User: The target is 2-isopropylmalate synthase from Nocardiaceae.

Target sequence: MNSLASTYATDPFHARFGCALPRTMRDEISGQHMSWAAFVDRFSPTTGPLRLGSWSGTGATGGKMSFDATFGIGDTIVACAATTYGPIEALTSMLHDAGFRIEILSFHQQRIGDETATFVLAEHDGRREWSMSIEPDTTLSSIRAIVAGANLLHR

Starting binder: NLVDKLEEFMEDYNIIVGPPSRGIRMVIDKEDFKKAYGLSEKDLKELEKVFKENEDKFKEIAKEQVKEIFPDVDTENLKVELE

This is the structural model for those sequences.
Amino acid sequence: MNSLASTYATDPFHARFGCALPRTMRDEISGQHMSWAAFVDRFSPTTGPLRLGSWSGTGATGGKMSFDATFGIGDTIVACAATTYGPIEALTSMLHDAGFRIEILSFHQQRIGDETATFVLAEHDGRREWSMSIEPDTTLSSIRAIVAGANLLHR
Amino acid sequence: NLVDKLEEFMEDYNIIVGPPSRGIRMVIDKEDFKKAYGLSEKDLKELEKVFKENEDKFKEIAKEQVKEIFPDVDTENLKVELE
Repeated sequence: MNSLASTYATDPFHARFGCALPRTMRDEISGQHMSWAAFVDRFSPTTGPLRLGSWSGTGATGGKMSFDATFGIGDTIVACAATTYGPIEALTSMLHDAGFRIEILSFHQQRIGDETATFVLAEHDGRREWSMSIEPDTTLSSIRAIVAGANLLHR
Repeated sequence: NLVDKLEEFMEDYNIIVGPPSRGIRMVIDKEDFKKAYGLSEKDLKELEKVFKENEDKFKEIAKEQVKEIFPDVDTENLKVELE
């Protein structure tokens, strides 16, 4: 195989779904041999200081919603609540209050069959990390991608 | 037609750039759109013209998508870019 062919090598996400990654995310893994499992471990870790437990939202007066969540933080379970207009603002507020401040710099979401893939570029203390999640539920896809980002930035 | 196809594409693909606190913009990736619909380079050149001619329509679609994801963000000055 010549060097020009390796320049166009398919990343694990494209190999699996025929869809594109965010360009700078793809650039991070360019030229690497990476299995699907390794790709998931890198961008959607299930380990770290923070683990999502439950998540729920209910409507409230004035168009705001009441969100409740539980998180595993170390050996403890923390209950969080927020009243706001949507789940992403609720989640980032809960994370901030729990000591996992992040800022979302880029948010990519695409439908893949019956699932939604979410890719988040987030920042904390001058570090930036891409994270991702793929879920049938679009809200859960967003929430898990952001939790993965928080773990990458705070571990 | 390209207008209908781009509208359909924007329902399934959302790229939102920038922290909400500093303003956001929506990006439509030309290569992703080309690949999704099997378009030629000639079609992509035509897409740039079509996008400019229908900019108000695509801004309204983008505002709806952004409000679904970030409902508290002010979209009055939302920028939509074809990249």

Advisor: Every structure and binding outcome here is computed, not measured.

User: The first trial puts valine in place of the binder's Gly18, a loop residue whose backbone hydrogen-bonds to that of target Leu105. What happens?

Advisor: The design ranks lower than the start, which remains the baseline. The variant has no reliably predicted pose. The loop may need glycine's small size or backbone freedom to reach Leu105.

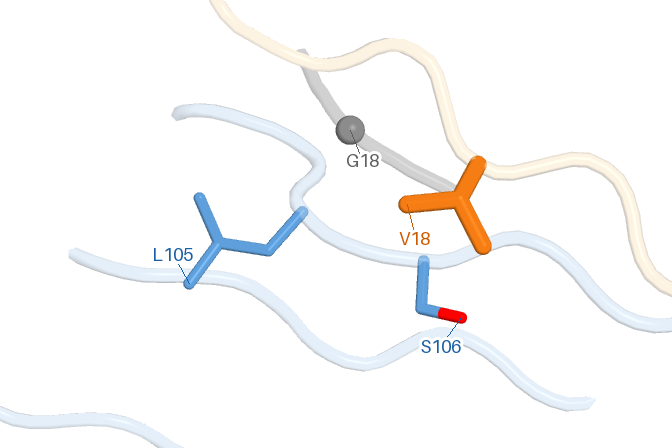
Valine (orange) in place of Gly18 (gray), overlaid on the baseline pose near target Leu105 and Ser106 (blue). Only one of the repeated predictions is pictured each time, with dashes for its possible hydrogen bonds; the text follows the consensus of the predictions, so the two can differ.

User: What about serine in place of Tyr13, with tyrosine in place of both Asp29 and Pro71? In the strands, Tyr13 touches target Gln110 and Asp29 forms a salt bridge with target Arg23. Loop residue Pro71 rests against target Tyr85 and Gly86.

Advisor: Predicted affinity falls sharply, and the binder's placement becomes uncertain. Losing the charge pair or either packing contact could matter, but their effects cannot be separated.

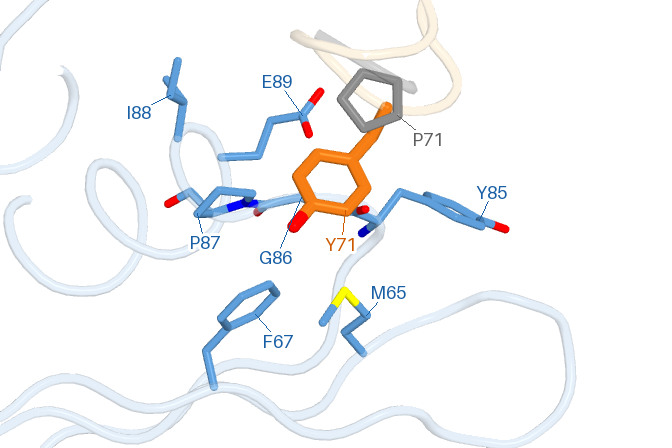
Tyrosine in place of Pro71, overlaid on the baseline pose near target Tyr85, Gly86 and Glu89.

User: And glutamine in place of Ile15, which lies in the first strand against target His108?

Advisor: That is computed to be strongly unfavorable, with no dependable pose. A flexible, polar side chain probably substitutes poorly for a nonpolar surface against the histidine ring.

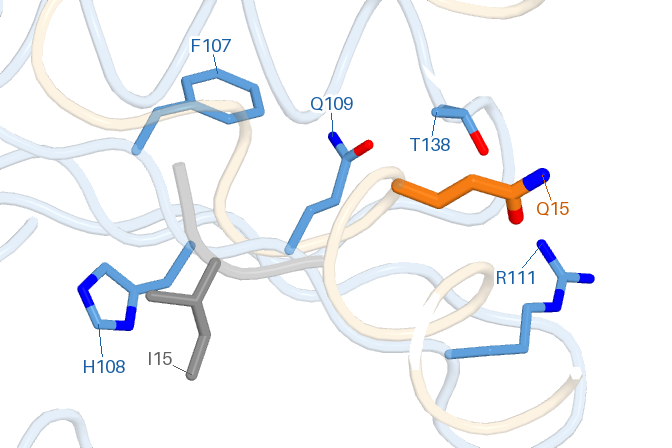
Glutamine in place of Ile15, overlaid on the baseline pose near target Phe107, His108 and Gln109.

User: Suppose we put aspartate in place of Asn14, histidine in place of Arg22 and proline in place of Asp72. Asn14 pairs its strand backbone with target Gln109. In the loops, Arg22 has no lasting target contact, while Asp72 sits near target Glu89, another negative charge.

Advisor: The combination ranks far lower, so the start is still the baseline. No trustworthy pose emerges. Aspartate may weaken the strand or proline distort the loop, but no single replacement can be blamed.

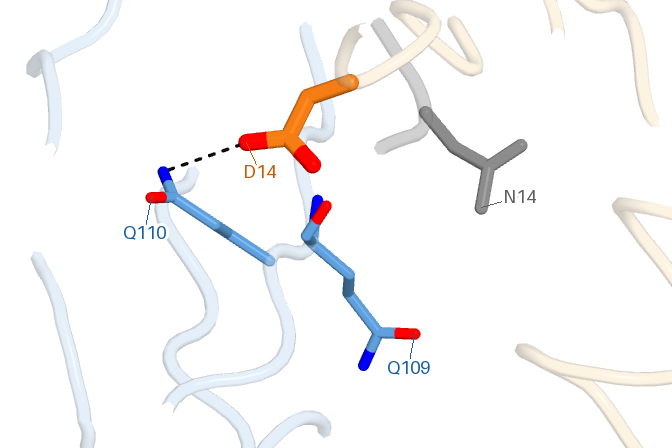
Aspartate in place of Asn14, with target Gln109 and Gln110.

User: How does asparagine in place of Asp12 fare? This first-helix residue leans against target Arg111, and their backbones share a hydrogen bond.

Advisor: Predicted affinity rises, and this becomes the baseline. The backbone bond persists, though the packing drops out in this model. The contacts do not explain why removing a negative charge beside an arginine helps.

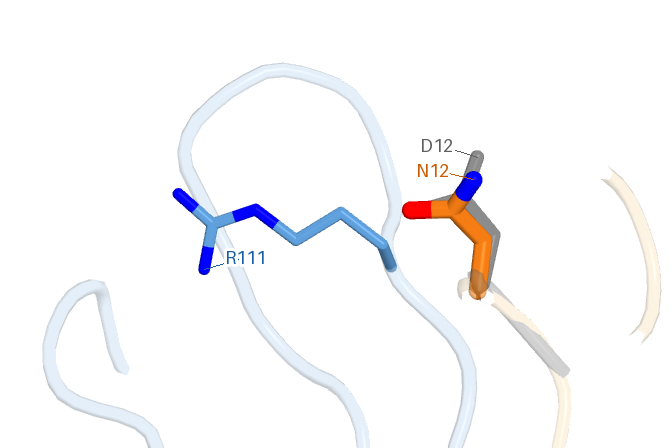
Asparagine in place of Asp12, with target Arg111.

User: Keeping Asn12, what about histidine in place of Tyr13, glycine in place of Pro20 and serine in place of Asp72? Tyr13 contacts target Gln110, loop residue Pro20 grazes target Ile104, and Asp72 lies against target Glu89.

Advisor: This ranks higher, and all three carry forward. His13 keeps the Gln110 contact, Gly20 has no consistent partner, and Ser72 hydrogen-bonds to Glu89. The binder's Pro19 loses its packing against target Glu103 and Leu105. Trading charge repulsion for a hydrogen bond is a plausible benefit, though the trial does not isolate it.

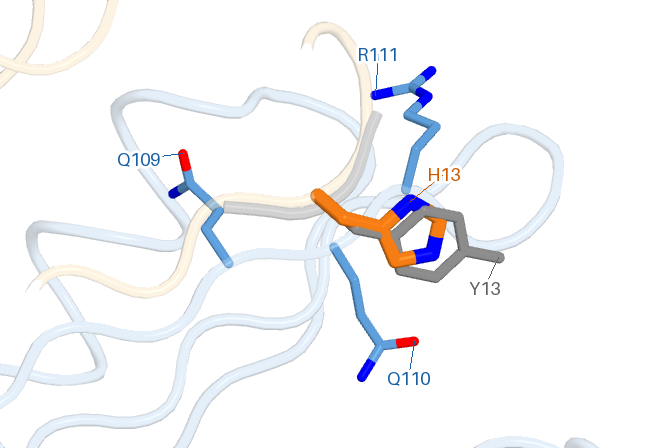
Histidine in place of Tyr13, with target Gln109, Gln110 and Arg111.

User: What does methionine in place of Ile69 do? The isoleucine, in the third helix, sits against target Phe107.

Advisor: Predicted affinity falls steeply. Methionine still reaches Phe107, so the contacts alone give no explanation. Its more flexible chain may cost more to hold in position.

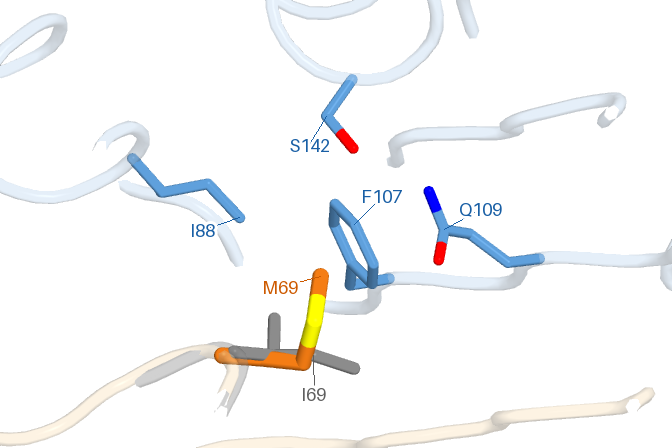
Methionine in place of Ile69, with target Ile88, Phe107 and Gln109.

User: Consider tyrosine in place of Gly18, with leucine in place of both Ile69 and Phe70. Gly18 bonds to target Leu105, Ile69 touches target Phe107, and loop residue Phe70 meets target Ile88 and Phe107.

Advisor: Together they are computed to be highly unfavorable, and the binder cannot be placed with confidence. Crowding at position 18 would fit the earlier valine result, although the leucines may also disturb the hydrophobic packing.

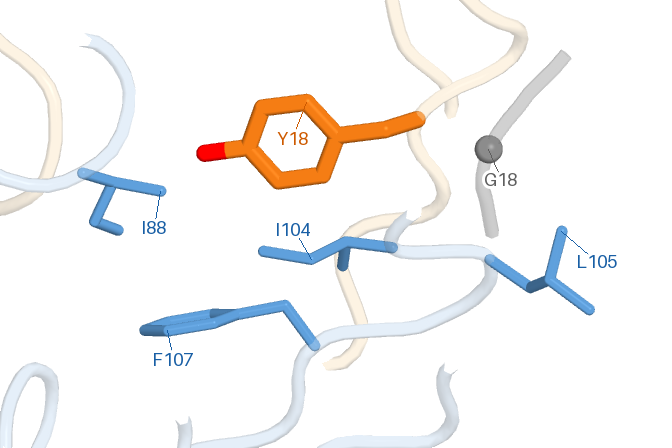
Tyrosine in place of Gly18, with target Ile104, Leu105 and Phe107.

User: What about valine in place of Ile15, the strand residue against target His108?

Advisor: It ranks far below the baseline. Valine still touches His108, but it is one carbon smaller and may cover the ring less well. Taken with glutamine, this suggests the position needs ample nonpolar surface.

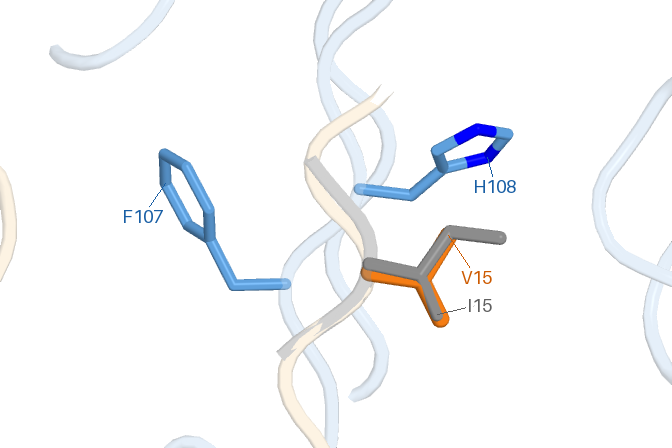
Valine in place of Ile15, with target Phe107 and His108.

User: And valine in place of Asn14, whose backbone pairs with target Gln109?

Advisor: The replacement is computed to be favorable and joins the baseline. Val14 makes the same backbone bond. Valine branches at its beta carbon and favors extended conformations, so it probably steadies the strand for pairing.

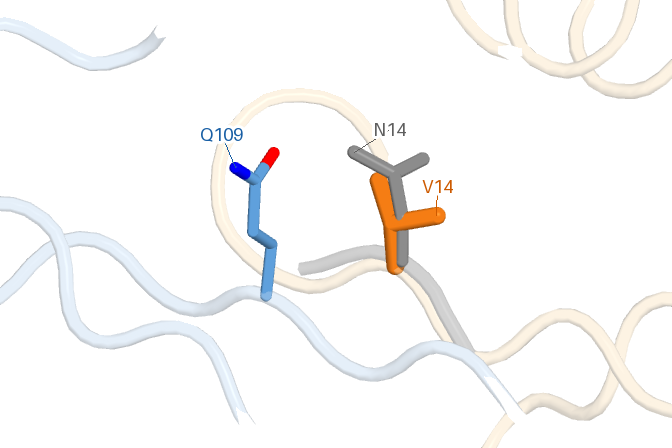
Valine in place of Asn14, with target Gln109.

User: What happens with histidine in place of Ser72, which hydrogen-bonds to target Glu89 through both backbone and side chain?

Advisor: There is a large fall in predicted affinity. His72 packs against target Tyr85 and Glu89 and still hydrogen-bonds to the glutamate, but the backbone bond is gone. The bulkier ring may push the loop out of a geometry that serine permits.

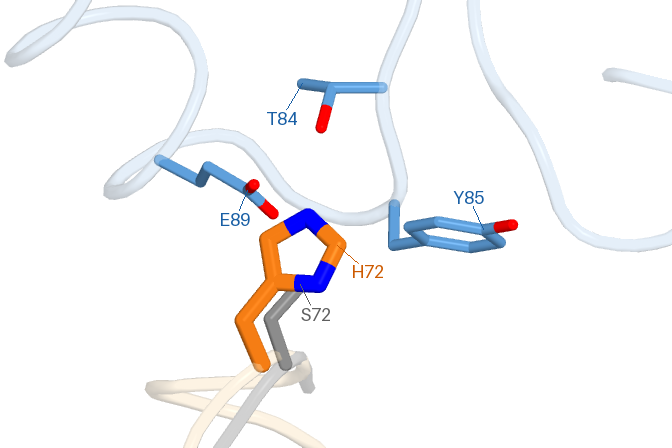
Histidine in place of Ser72, with target Thr84, Tyr85 and Glu89.

User: How about tyrosine in place of Ile69, the helix residue touching target Phe107?

Advisor: The ranking is essentially unchanged, and Ile69 stays. Tyrosine contacts target Ile88, Phe107 and Gln109, adding a hydrogen bond to Gln109. Its rigid ring may suit the site better than methionine's flexible chain, yet the extra contacts bring no predicted gain.

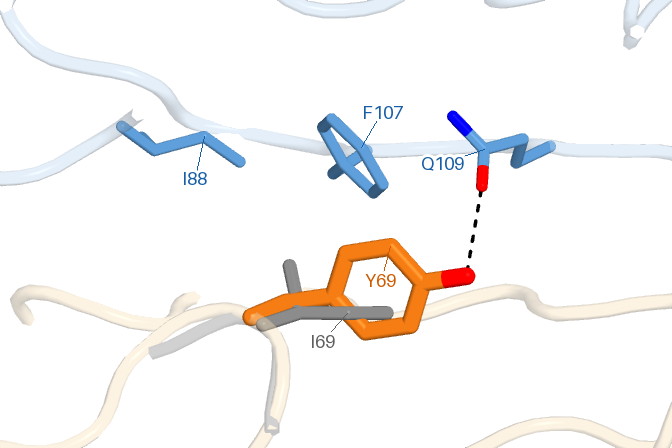
Tyrosine in place of Ile69, with target Ile88, Phe107 and Gln109.

User: And alanine in place of Val14, which shares a backbone bond with target Gln109?

Advisor: That design ranks much lower, although the bond survives. Alanine, like asparagine, is less inclined to form strands than valine, which supports the idea that this side chain acts by shaping the backbone.

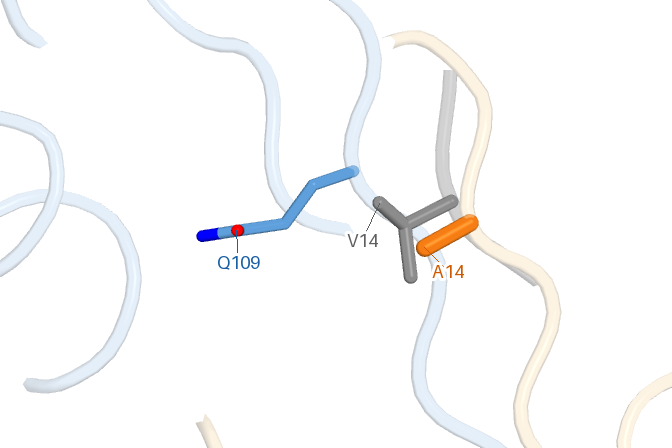
Alanine in place of Val14, with target Gln109.

User: Take tyrosine in place of Asn12, histidine in place of Val14 and asparagine in place of Pro71. In the baseline, Asn12 bonds to and rests against target Arg111, Val14 pairs with target Gln109, and Pro71 touches target Tyr85 and Glu89. What follows?

Advisor: Predicted affinity falls a long way, and the pose is too uncertain to read contacts from. Losing valine's strand preference or proline's rigidity could contribute, as could the added bulk at position 12.

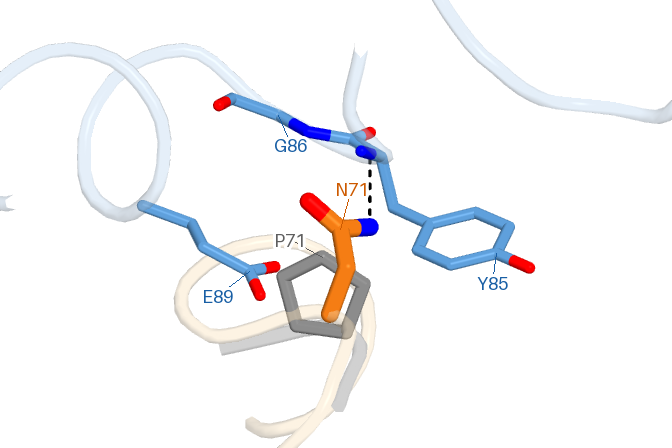
Asparagine in place of Pro71, with target Tyr85, Gly86 and Glu89.

User: What about tyrosine in place of Phe70, whose ring nestles against target Ile88, Ile104 and Phe107?

Advisor: It is computed to be unfavorable. Tyr70 only brushes those residues, and the binder's Pro19 loses contact with target Ile104. The added hydroxyl is probably hard to bury in this hydrophobic patch and displaces the ring.

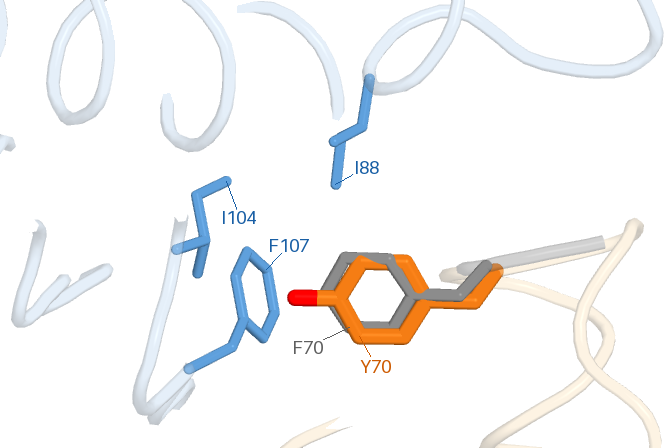
Tyrosine in place of Phe70, with target Ile88, Ile104 and Phe107.

User: And tryptophan in place of Ile15, against target His108?

Advisor: Predicted affinity holds about level, so Ile15 stays. Tryptophan packs against His108 and hydrogen-bonds to it and to target Ser106. Its broad ring plausibly supplies the nonpolar surface that valine and glutamine lack, while the new bonds offer no net advantage.

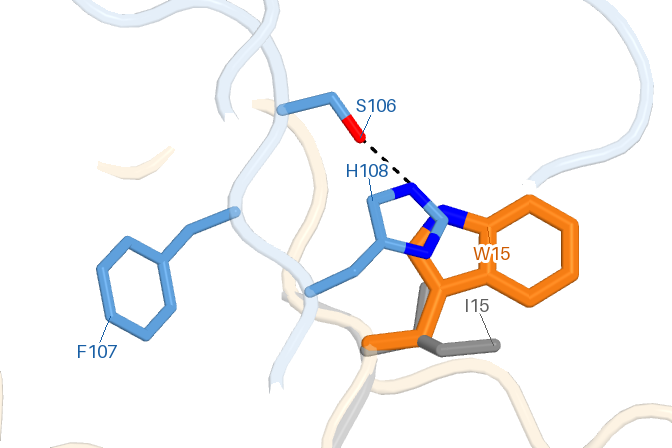
Tryptophan in place of Ile15, with target Ser106, Phe107 and His108.

User: Which design is best overall?

Advisor: The one carrying Asn12, His13, Val14, Gly20 and Ser72. It ranks far higher than the start, and its interface is predicted with confidence.

Its sequence: NLVDKLEEFMENHVIIVGPGSRGIRMVIDKEDFKKAYGLSEKDLKELEKVFKENEDKFKEIAKEQVKEIFPSVDTENLKVELE

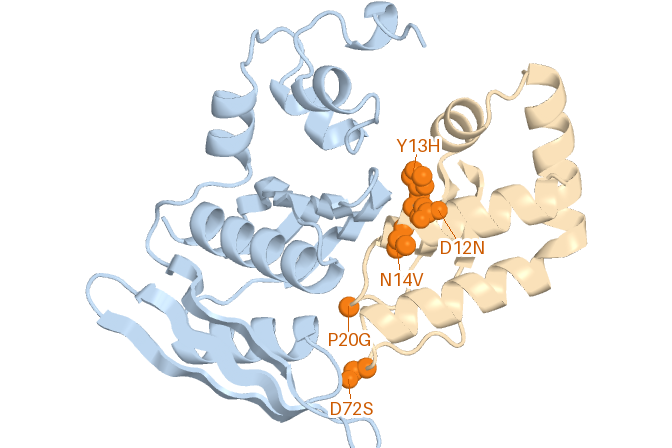
The final complex, with the target in pale blue, the binder in pale orange and side chains that differ from the start as orange spheres.

User: What does this target want from a binder?

Advisor: The predictions favor backbone pairing along the target's strand, with binder residues 12, 14, 16 and 18 bonding to target Arg111, Gln109, Phe107 and Leu105, respectively. Side chains matter even there: asparagine is preferred to aspartate at 12, strand-forming valine to asparagine or alanine at 14, and glycine to valine at 18. Position 15 calls for a sizeable, largely nonpolar side chain, isoleucine or tryptophan, against target His108.

Alongside that strand, the models favor Phe70 on the target's hydrophobic patch of Ile88, Ile104 and Phe107, supported by isoleucine or tyrosine at 69, and a small hydrogen-bonding serine at 72 facing target Glu89. The best design also sets His13 against target Gln110, Asp29 against target Arg23 and Pro71 against target Tyr85, though none is tested alone.

The predictions argue against valine or glutamine at 15, bulk at 18, methionine at 69, a ring hydroxyl at 70 and histidine at 72. Extra contacts alone do not ensure higher predicted affinity.